# Design review: a nanobody against NrdI

The target was NrdI, the class Ib ribonucleoside-diphosphate reductase assembly flavoprotein from Bacillaceae.

Target sequence: MLIVAYASLTGNVRRFIASLDGFESIEISSDTVIKSPFVLITYTTGKGQTPREVVHFLERGDNSKNLKGVIGSGNRNWGRNFCKGAKSVSSFYNVPLIHEFEMSGSLDDISIVTDKLKELKGRCKIDKMDTTE

Starting nanobody, numbered sequentially along the chain: EVQLLESGGGEVQPGGSLRLSCAASGFTFSSAKLSWYRQAPGKQREWVSVINVNGRTNYAESVKGRFTISRDNAKNTLYLQMSSLRAEDTAVYYCARYIFSSDDPEEKSWGQGTLVTVKP

Modelled complex:
Amino acid sequence: MLIVAYASLTGNVRRFIASLDGFESIEISSDTVIKSPFVLITYTTGKGQTPREVVHFLERGDNSKNLKGVIGSGNRNWGRNFCKGAKSVSSFYNVPLIHEFEMSGSLDDISIVTDKLKELKGRCKIDKMDTTE
Amino acid sequence: EVQLLESGGGEVQPGGSLRLSCAASGFTFSSAKLSWYRQAPGKQREWVSVINVNGRTNYAESVKGRFTISRDNAKNTLYLQMSSLRAEDTAVYYCARYIFSSDDPEEKSWGQGTLVTVKP
Repeated sequence: MLIVAYASLTGNVRRFIASLDGFESIEISSDTVIKSPFVLITYTTGKGQTPREVVHFLERGDNSKNLKGVIGSGNRNWGRNFCKGAKSVSSFYNVPLIHEFEMSGSLDDISIVTDKLKELKGRCKIDKMDTTE
Repeated sequence: EVQLLESGGGEVQPGGSLRLSCAASGFTFSSAKLSWYRQAPGKQREWVSVINVNGRTNYAESVKGRFTISRDNAKNTLYLQMSSLRAEDTAVYYCARYIFSSDDPEEKSWGQGTLVTVKP
């Protein structure tokens, strides 16, 4: 089972999540625990940082061991800070940056993310069957 | 409070072997991103090896094939197995735990170091 964990400040990510069908989603807080494989969707703060609730969530217990990838929401007007919050997660935890989208995303963004999440969900089932621990 | 305590340093002949240990506490060891760094006299501290949260490892080119990073989650201990040691490996070796922070993405907790001397 693959969970979509997300953080949203102004509703952009929340609206994107509302358009994703077929996935269980959790809006994270600093005390959230997720014991299943998950993908994180996050915004970037005005200072180009990963949101504090995301940092605390990923550093809590074993949450980060279940992180399989990250998706970023941002604004291209920020230049090199575009989706930097997600890029920092990808770099620190050595997980794929699956996709980047602007604001609440386009229909194309929803389609691309849906396809990539379905593909990743299939890999998580295979890895569990192989008992590759 | 995060604590990292290196041990196992000493004097060794060229071509010899040594295993460094880093005893860790104050954080969830099994899900930490951990590394070894070294600092030779008069030089800047340089990265040697990393073990990522997902268990994948990587090495500086100068030590590939000679050094192996590993961890024992039951003992909360990080290791560096060093073999085929050379004079240029002489340095103080530091264990580091990476800290994911909104303010400083390069933040680390450091140990106090253990000296490795490769003698002629």

Every structure and binding outcome described here came from computation, not experiment.

## N52F, Y98P and F100L

The first candidate combined N52F, Y98P and F100L, and was predicted to bind far more weakly than the starting design, which remained the reference. Originally, binder Asn52 rested against target Asn94, and binder Tyr98 against target Phe92. Binder Phe100, in CDR3, occupied a largely hydrophobic patch formed by target Thr50, Val55, Glu59, Ser88, Val89, Phe92 and Tyr93. The candidate could not be placed reliably. Proline may have distorted CDR3 and leucine may have underfilled the patch, but their effects were not separated.

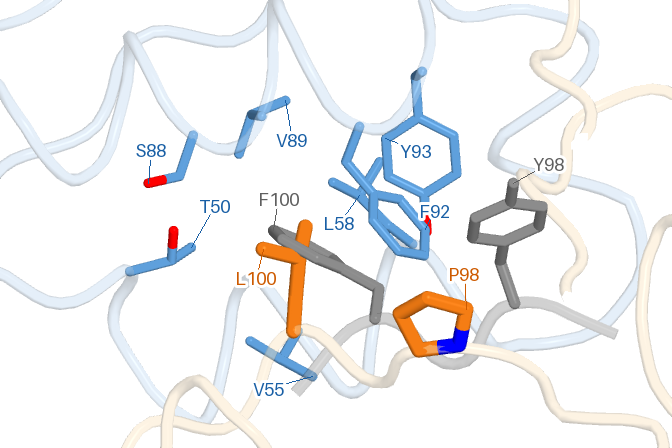
F100L and Y98P, with old side chains in gray, new ones in orange, and target residues including Val55, Phe92 and Tyr93 in blue. Only one of the repeated predictions is pictured each time, with dashes for its possible hydrogen bonds; some don't hold up in repeat predictions, and the text doesn't count them.

## S31G, F100L and S101E

With S31G, F100L and S101E, the predicted interaction was severely undermined, and the changes were dropped. In the reference, CDR1 Ser31 hydrogen-bonded to the backbone of target Gly61 and leaned on target Lys65, while binder Ser101 only grazed target Val55. No dependable binding mode emerged. F100L, shared with the previous candidate, was a plausible cause.

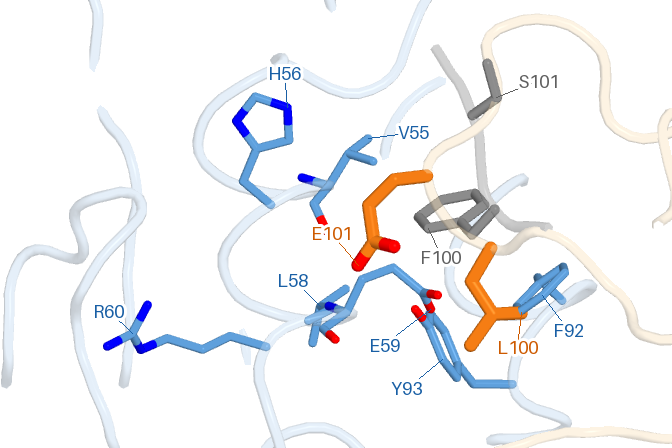
F100L and S101E, overlaid on the earlier design's pose, near target Val55, Glu59 and Phe92.

## S31G, N52F and R56G

On this prediction, S31G, N52F and R56G would make binding stronger, and the candidate became the reference. In CDR2, Phe52 kept the contact with target Asn94 and also reached target Phe92, while binder Asn54 gained a hydrogen bond to the Asn94 side chain. Binder Gly31 gave up the serine's contacts, position 56 stayed marginal, and binder Lys33 lost its bond to the target Phe92 backbone. Added aromatic packing may have outweighed those losses, although no change was tested alone.

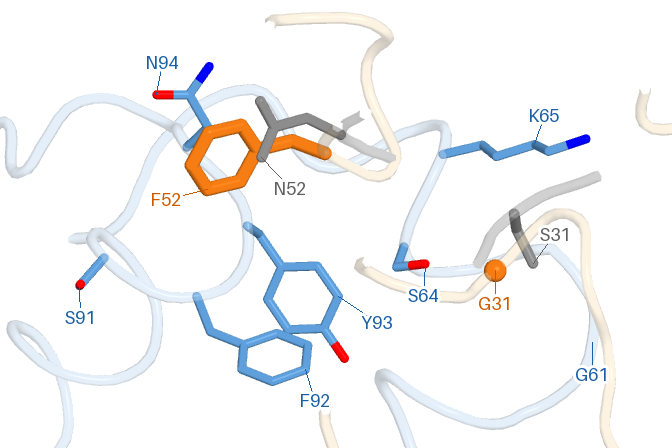
N52F and S31G with target Gly61, Lys65, Phe92 and Asn94.

## K33Q, N54R and F100Y

K33Q, N54R and F100Y were evaluated together. This binder was expected to bind much more weakly than the reference and was set aside. Binder Lys33 had lain against target Phe92, and binder Asn54 had hydrogen-bonded to both the backbone and side chain of target Asn94. The changes replaced both and added a hydroxyl to the ring that sat in the hydrophobic patch. Without a trustworthy pose, the loss could not be assigned to any of them.

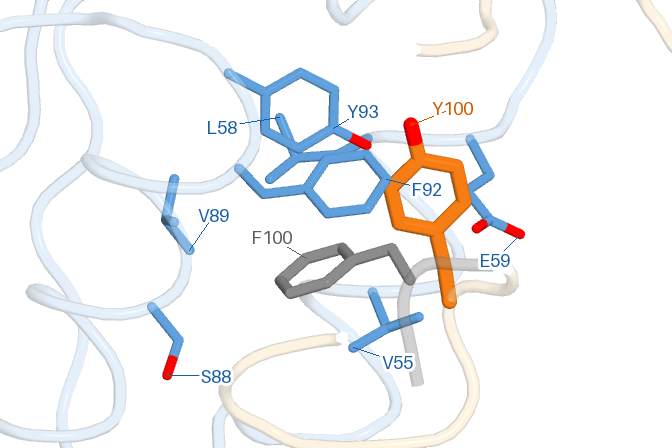
F100Y, superimposed on the earlier design's pose, among target Val55, Ser88, Val89 and Phe92.

## V53L, F100Y and D103T

Owing to V53L, F100Y and D103T, the modelled interaction was greatly weakened, so the reference stood. Binder Tyr100 stayed in the patch and hydrogen-bonded to target Thr50, Ser88 and the Val89 backbone. Binder Leu53 touched target Ser64 as well as Lys65 and Tyr93. However, target Gln49 lost its hydrogen bonds to binder Asp103 and the binder Ser102 backbone. The tyrosine's new bonds may not have repaid the cost of burying its hydroxyl, though the other changes could also have been responsible.

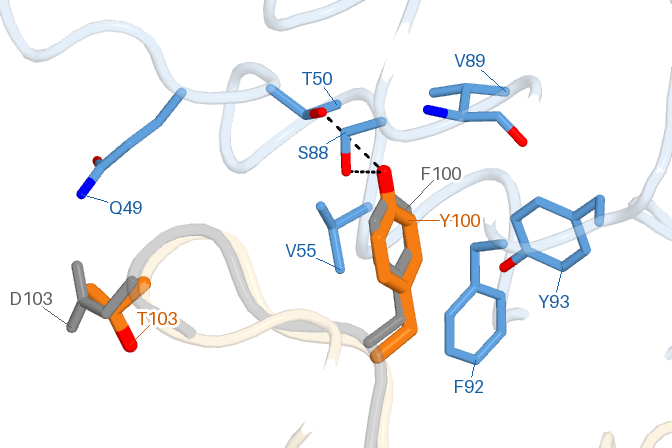
F100Y and D103T with target Gln49, Thr50, Ser88 and Val89.

## P105K

By prediction, P105K would strengthen binding, and it was carried into the reference. Pro105 in CDR3 had only brushed target Phe92, and the lysine found no lasting partner. Instead, neighbouring binder Asp104 formed a salt bridge with target Lys84, while hydrogen bonds to target Gln49 and the Asn94 side chain disappeared. The benefit was probably indirect: removing proline's backbone constraint may have let the loop bring its aspartate to the target's positive charge.

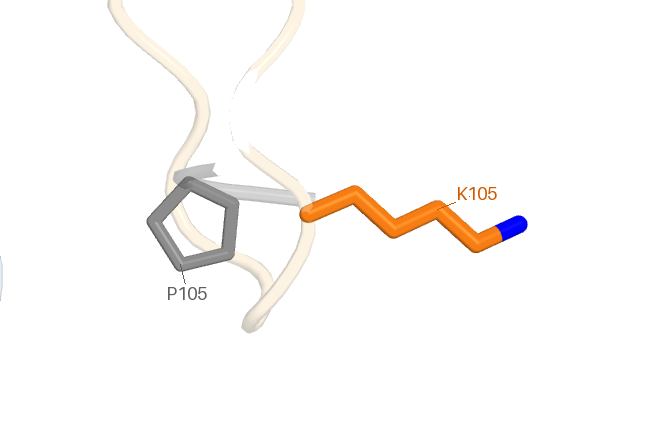
P105K, with no target residue near enough to be drawn.

## F100L

Evaluated alone, F100L gave a binder predicted to bind far more weakly than the reference, and Phe100 was retained. Leucine still met target Val55, Ser88 and Phe92, but no longer reached Thr50, Glu59, Val89 or Tyr93. Binder Arg97 also lost its salt bridge to target Glu59, and binder Thr28 its contact with target Gly61. Hydrophobicity alone appeared insufficient, as the patch seemed to need the reach and flat face of a phenyl ring.

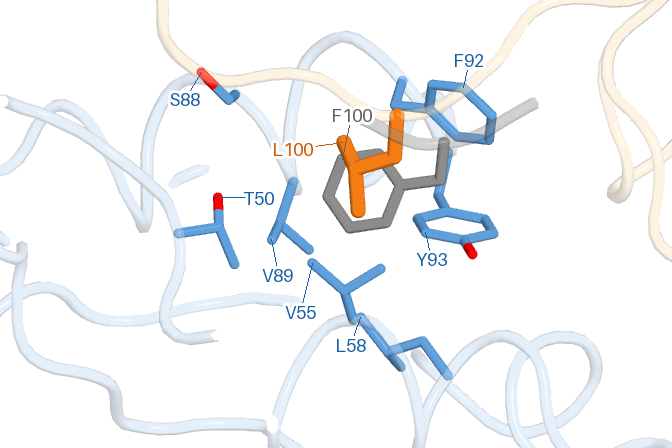
F100L amid target Thr50, Val55, Ser88, Val89, Phe92 and Tyr93.

## F52Y, R97G and S102K

F52Y, R97G and S102K undermined the computed interaction and were not kept. Binder Tyr52 held on to target Asn94 but left Phe92. Binder Gly97 had no side chain to pair with target Glu59, and binder Lys102 lost the serine's contacts with target Gln49 and Thr50. Contacts with target Gly61, Asp62 and Lys65 also fell away. Each change removed something, so none could be singled out.

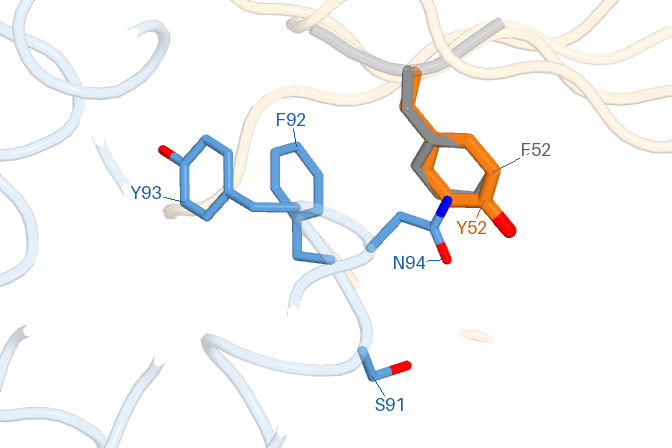
F52Y beside target Ser91, Phe92, Tyr93 and Asn94.

## S102A

On this prediction, S102A would leave binding about the same, and the reference kept its serine. Binder Ala102 still rested on target Gln49 but, lacking a hydroxyl, lost the hydrogen bond to the target Thr50 backbone. That bond apparently contributed little, perhaps because water could satisfy the same groups.

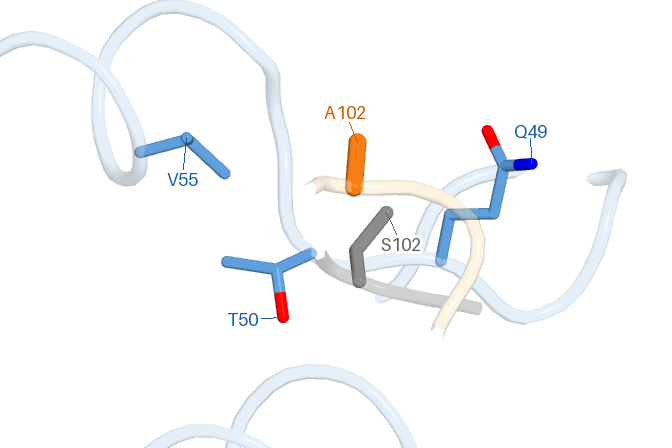
S102A near target Gln49, Thr50 and Val55.

## V53N

The next candidate carried V53N. It was predicted to bind more weakly than the reference and was discarded. Val53 in CDR2 had nestled against target Ser64, Lys65 and Tyr93, whereas asparagine hydrogen-bonded to the backbone and side chain of Ser64. Binder Gly31 also bonded to that serine and binder Phe52 reached target Tyr93, but the salt bridge from binder Arg97 to target Glu59 broke. The new contacts seemingly did not make up for the lost packing and charge pair.

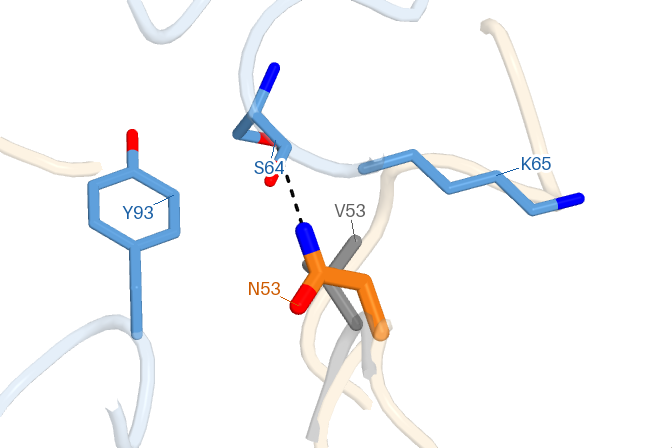
V53N with target Ser64, Lys65 and Tyr93.

## Y98I

Due to Y98I, the predicted interaction was reinforced, and this candidate became the reference. Ile98 in CDR3 lay against target Phe92, as the tyrosine had. Binder Lys33 regained its hydrogen bond to the Phe92 backbone, while binder Val53 lost touch with target Tyr93. The smaller, branched side chain may have let Phe92 settle more comfortably against the nanobody.

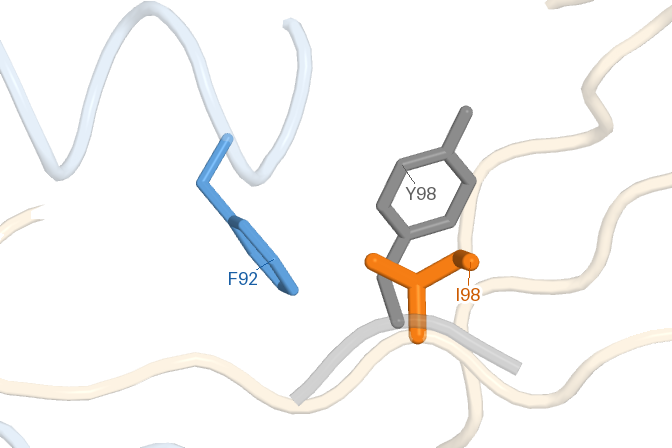
Y98I next to target Phe92.

## F52E, V53S and I99H

As modelled, F52E, V53S and I99H would make binding far weaker, and none was adopted. Binder Phe52 had covered target Phe92, Tyr93 and Asn94, binder Val53 had met target Lys65, and binder Ile99 had been peripheral. The candidate had no well-defined position on the target. Putting charged and polar groups in place of the hydrophobic CDR2 side chains was a likely, though unisolated, cause.

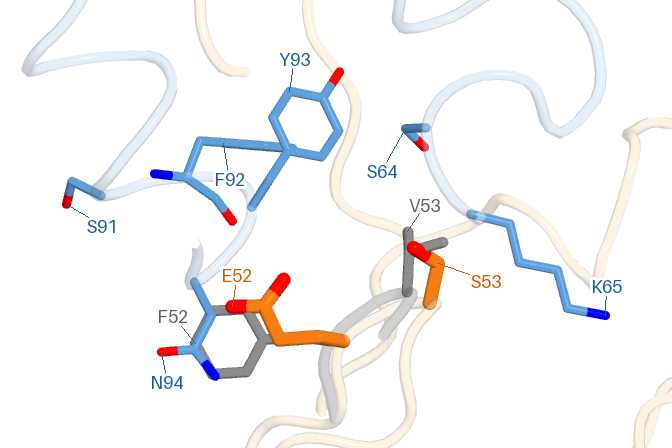
F52E and V53S, overlaid on the earlier design's pose, near target Lys65, Phe92, Tyr93 and Asn94.

## F52N, I99G and F100L

F52N, I99G and F100L were evaluated as a set. This binder was computed to bind far more weakly than the reference, which stayed in place. The changes removed the binder's phenyl rings that contacted target Phe92 and Tyr93, and glycine may have loosened CDR3. The pose was too uncertain to interpret, but the result agreed with that of F100L alone.

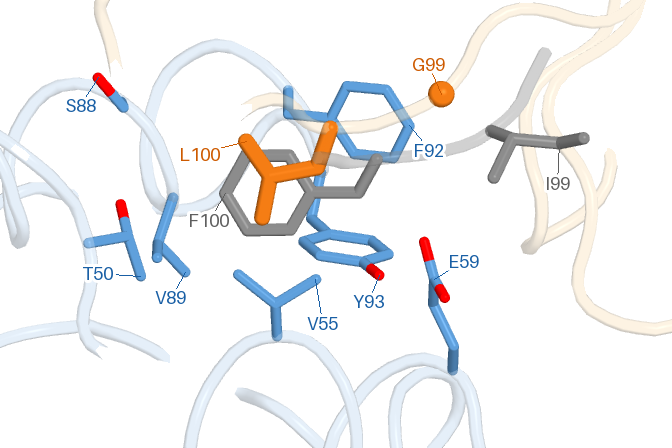
F100L and I99G with target Val55, Glu59, Phe92 and Tyr93.

## V53N, S101F and S102E

With V53N, S101F and S102E, the expected interaction was sharply weakened, and the candidate was dropped. Binder Glu102 traded the serine's contacts with target Gln49 and Thr50 for a salt bridge to target Arg52. Binder Asn53 left target Lys65 for Ser64 and Tyr93, and binder Phe101 merely skimmed target Val55. Further hydrogen bonds appeared from binder Gly31 and Asp103, so the contacts did not explain a loss this large. V53N, unfavorable alone, may have contributed.

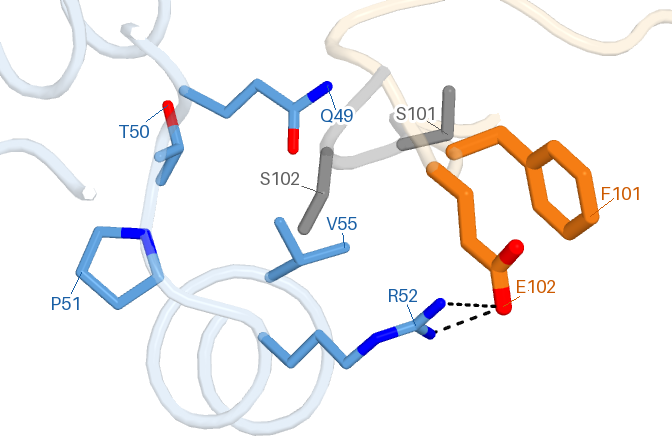
S102E and S101F near target Gln49, Thr50, Arg52 and Val55.

## F100L alongside Ile98

On this prediction, F100L would make binding much weaker in the reference that now carried Ile98, so Phe100 stayed. Binder Leu100 touched target Val55, Phe92 and Tyr93, and its backbone hydrogen-bonded to target Glu59, but it fell short of Thr50, Ser88 and Val89. Although binder Val53 regained target Tyr93, incomplete filling of the patch again seemed to dominate.

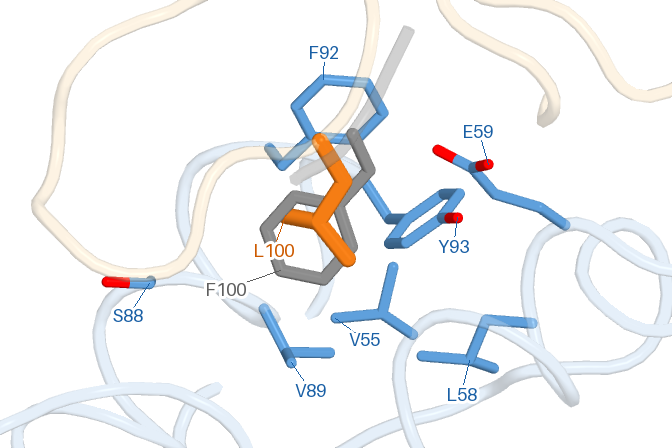
F100L among target Val55, Glu59, Ser88, Val89, Phe92 and Tyr93.

## V53T

The V53T candidate was predicted to bind about as strongly as the reference and was not carried forward. Binder Thr53 exchanged packing against target Lys65 for a hydrogen bond to target Ser64. Asparagine had also bonded to that serine yet fared worse, which suggested that threonine was tolerated because it preserved valine's compact, branched shape.

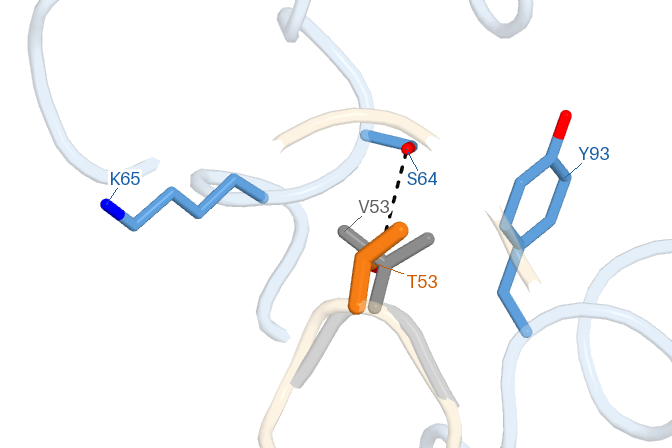
V53T beside target Ser64, Lys65 and Tyr93.

## I99V

I99V left the modelled interaction essentially undisturbed, and the reference was unchanged. Like isoleucine, binder Val99 made only glancing contact with target Glu59 and Phe92. Binder Glu106 came to rest against Phe92, and binder Ser102 lost its bond to the target Thr50 backbone, which had already appeared dispensable.

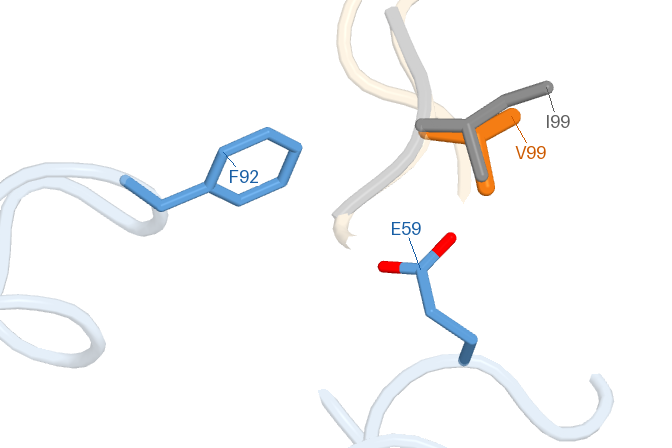
I99V with target Glu59 and Phe92.

## The final design: S31G, N52F, R56G, Y98I and P105K

The best design was the reference established by Y98I. It was predicted to bind far more strongly than the starting nanobody, with a confidently modelled interface.

Final sequence: EVQLLESGGGEVQPGGSLRLSCAASGFTFSGAKLSWYRQAPGKQREWVSVIFVNGGTNYAESVKGRFTISRDNAKNTLYLQMSSLRAEDTAVYYCARIIFSSDDKEEKSWGQGTLVTVKP

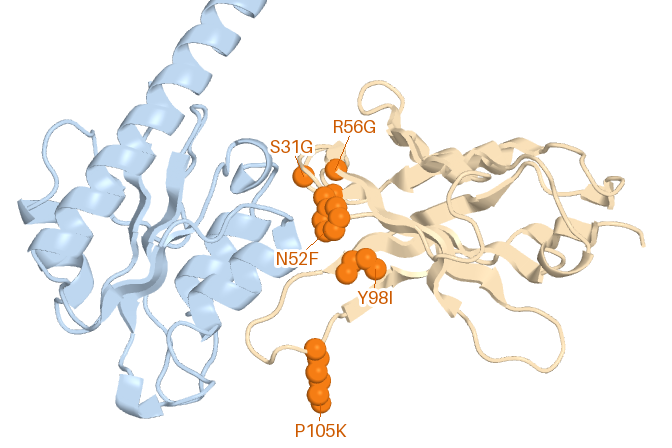
The whole final complex, with the target in pale blue, the binder in pale orange, and side chains that differ from the start as orange spheres.

The predictions favored an interface built around target Phe92 and the adjoining hydrophobic patch. The clearest preference was phenylalanine at binder position 100, spanning target Thr50, Val55, Ser88, Val89, Phe92 and Tyr93. Around it, they favored isoleucine over tyrosine at binder position 98 and a compact, branched valine or threonine at 53. Phenylalanine probably suited position 52, though it was never tested alone.

At the polar edges, the favored design had binder Lys33 and Asn54 bonded to the target backbone at Phe92 and Asn94. Binder Asp104 paired with target Lys84 once lysine replaced proline at 105. A small serine or alanine sufficed at binder position 102, as did isoleucine or valine at 99.

The predictions argued against leucine at binder position 100 and asparagine at 53. On weaker evidence from combined changes, they also disfavored tyrosine at 100, polar replacements at 52, glycine at 97 and long charged side chains at 102. Overall, they favored preserving close hydrophobic packing over trading it for extra hydrogen bonds.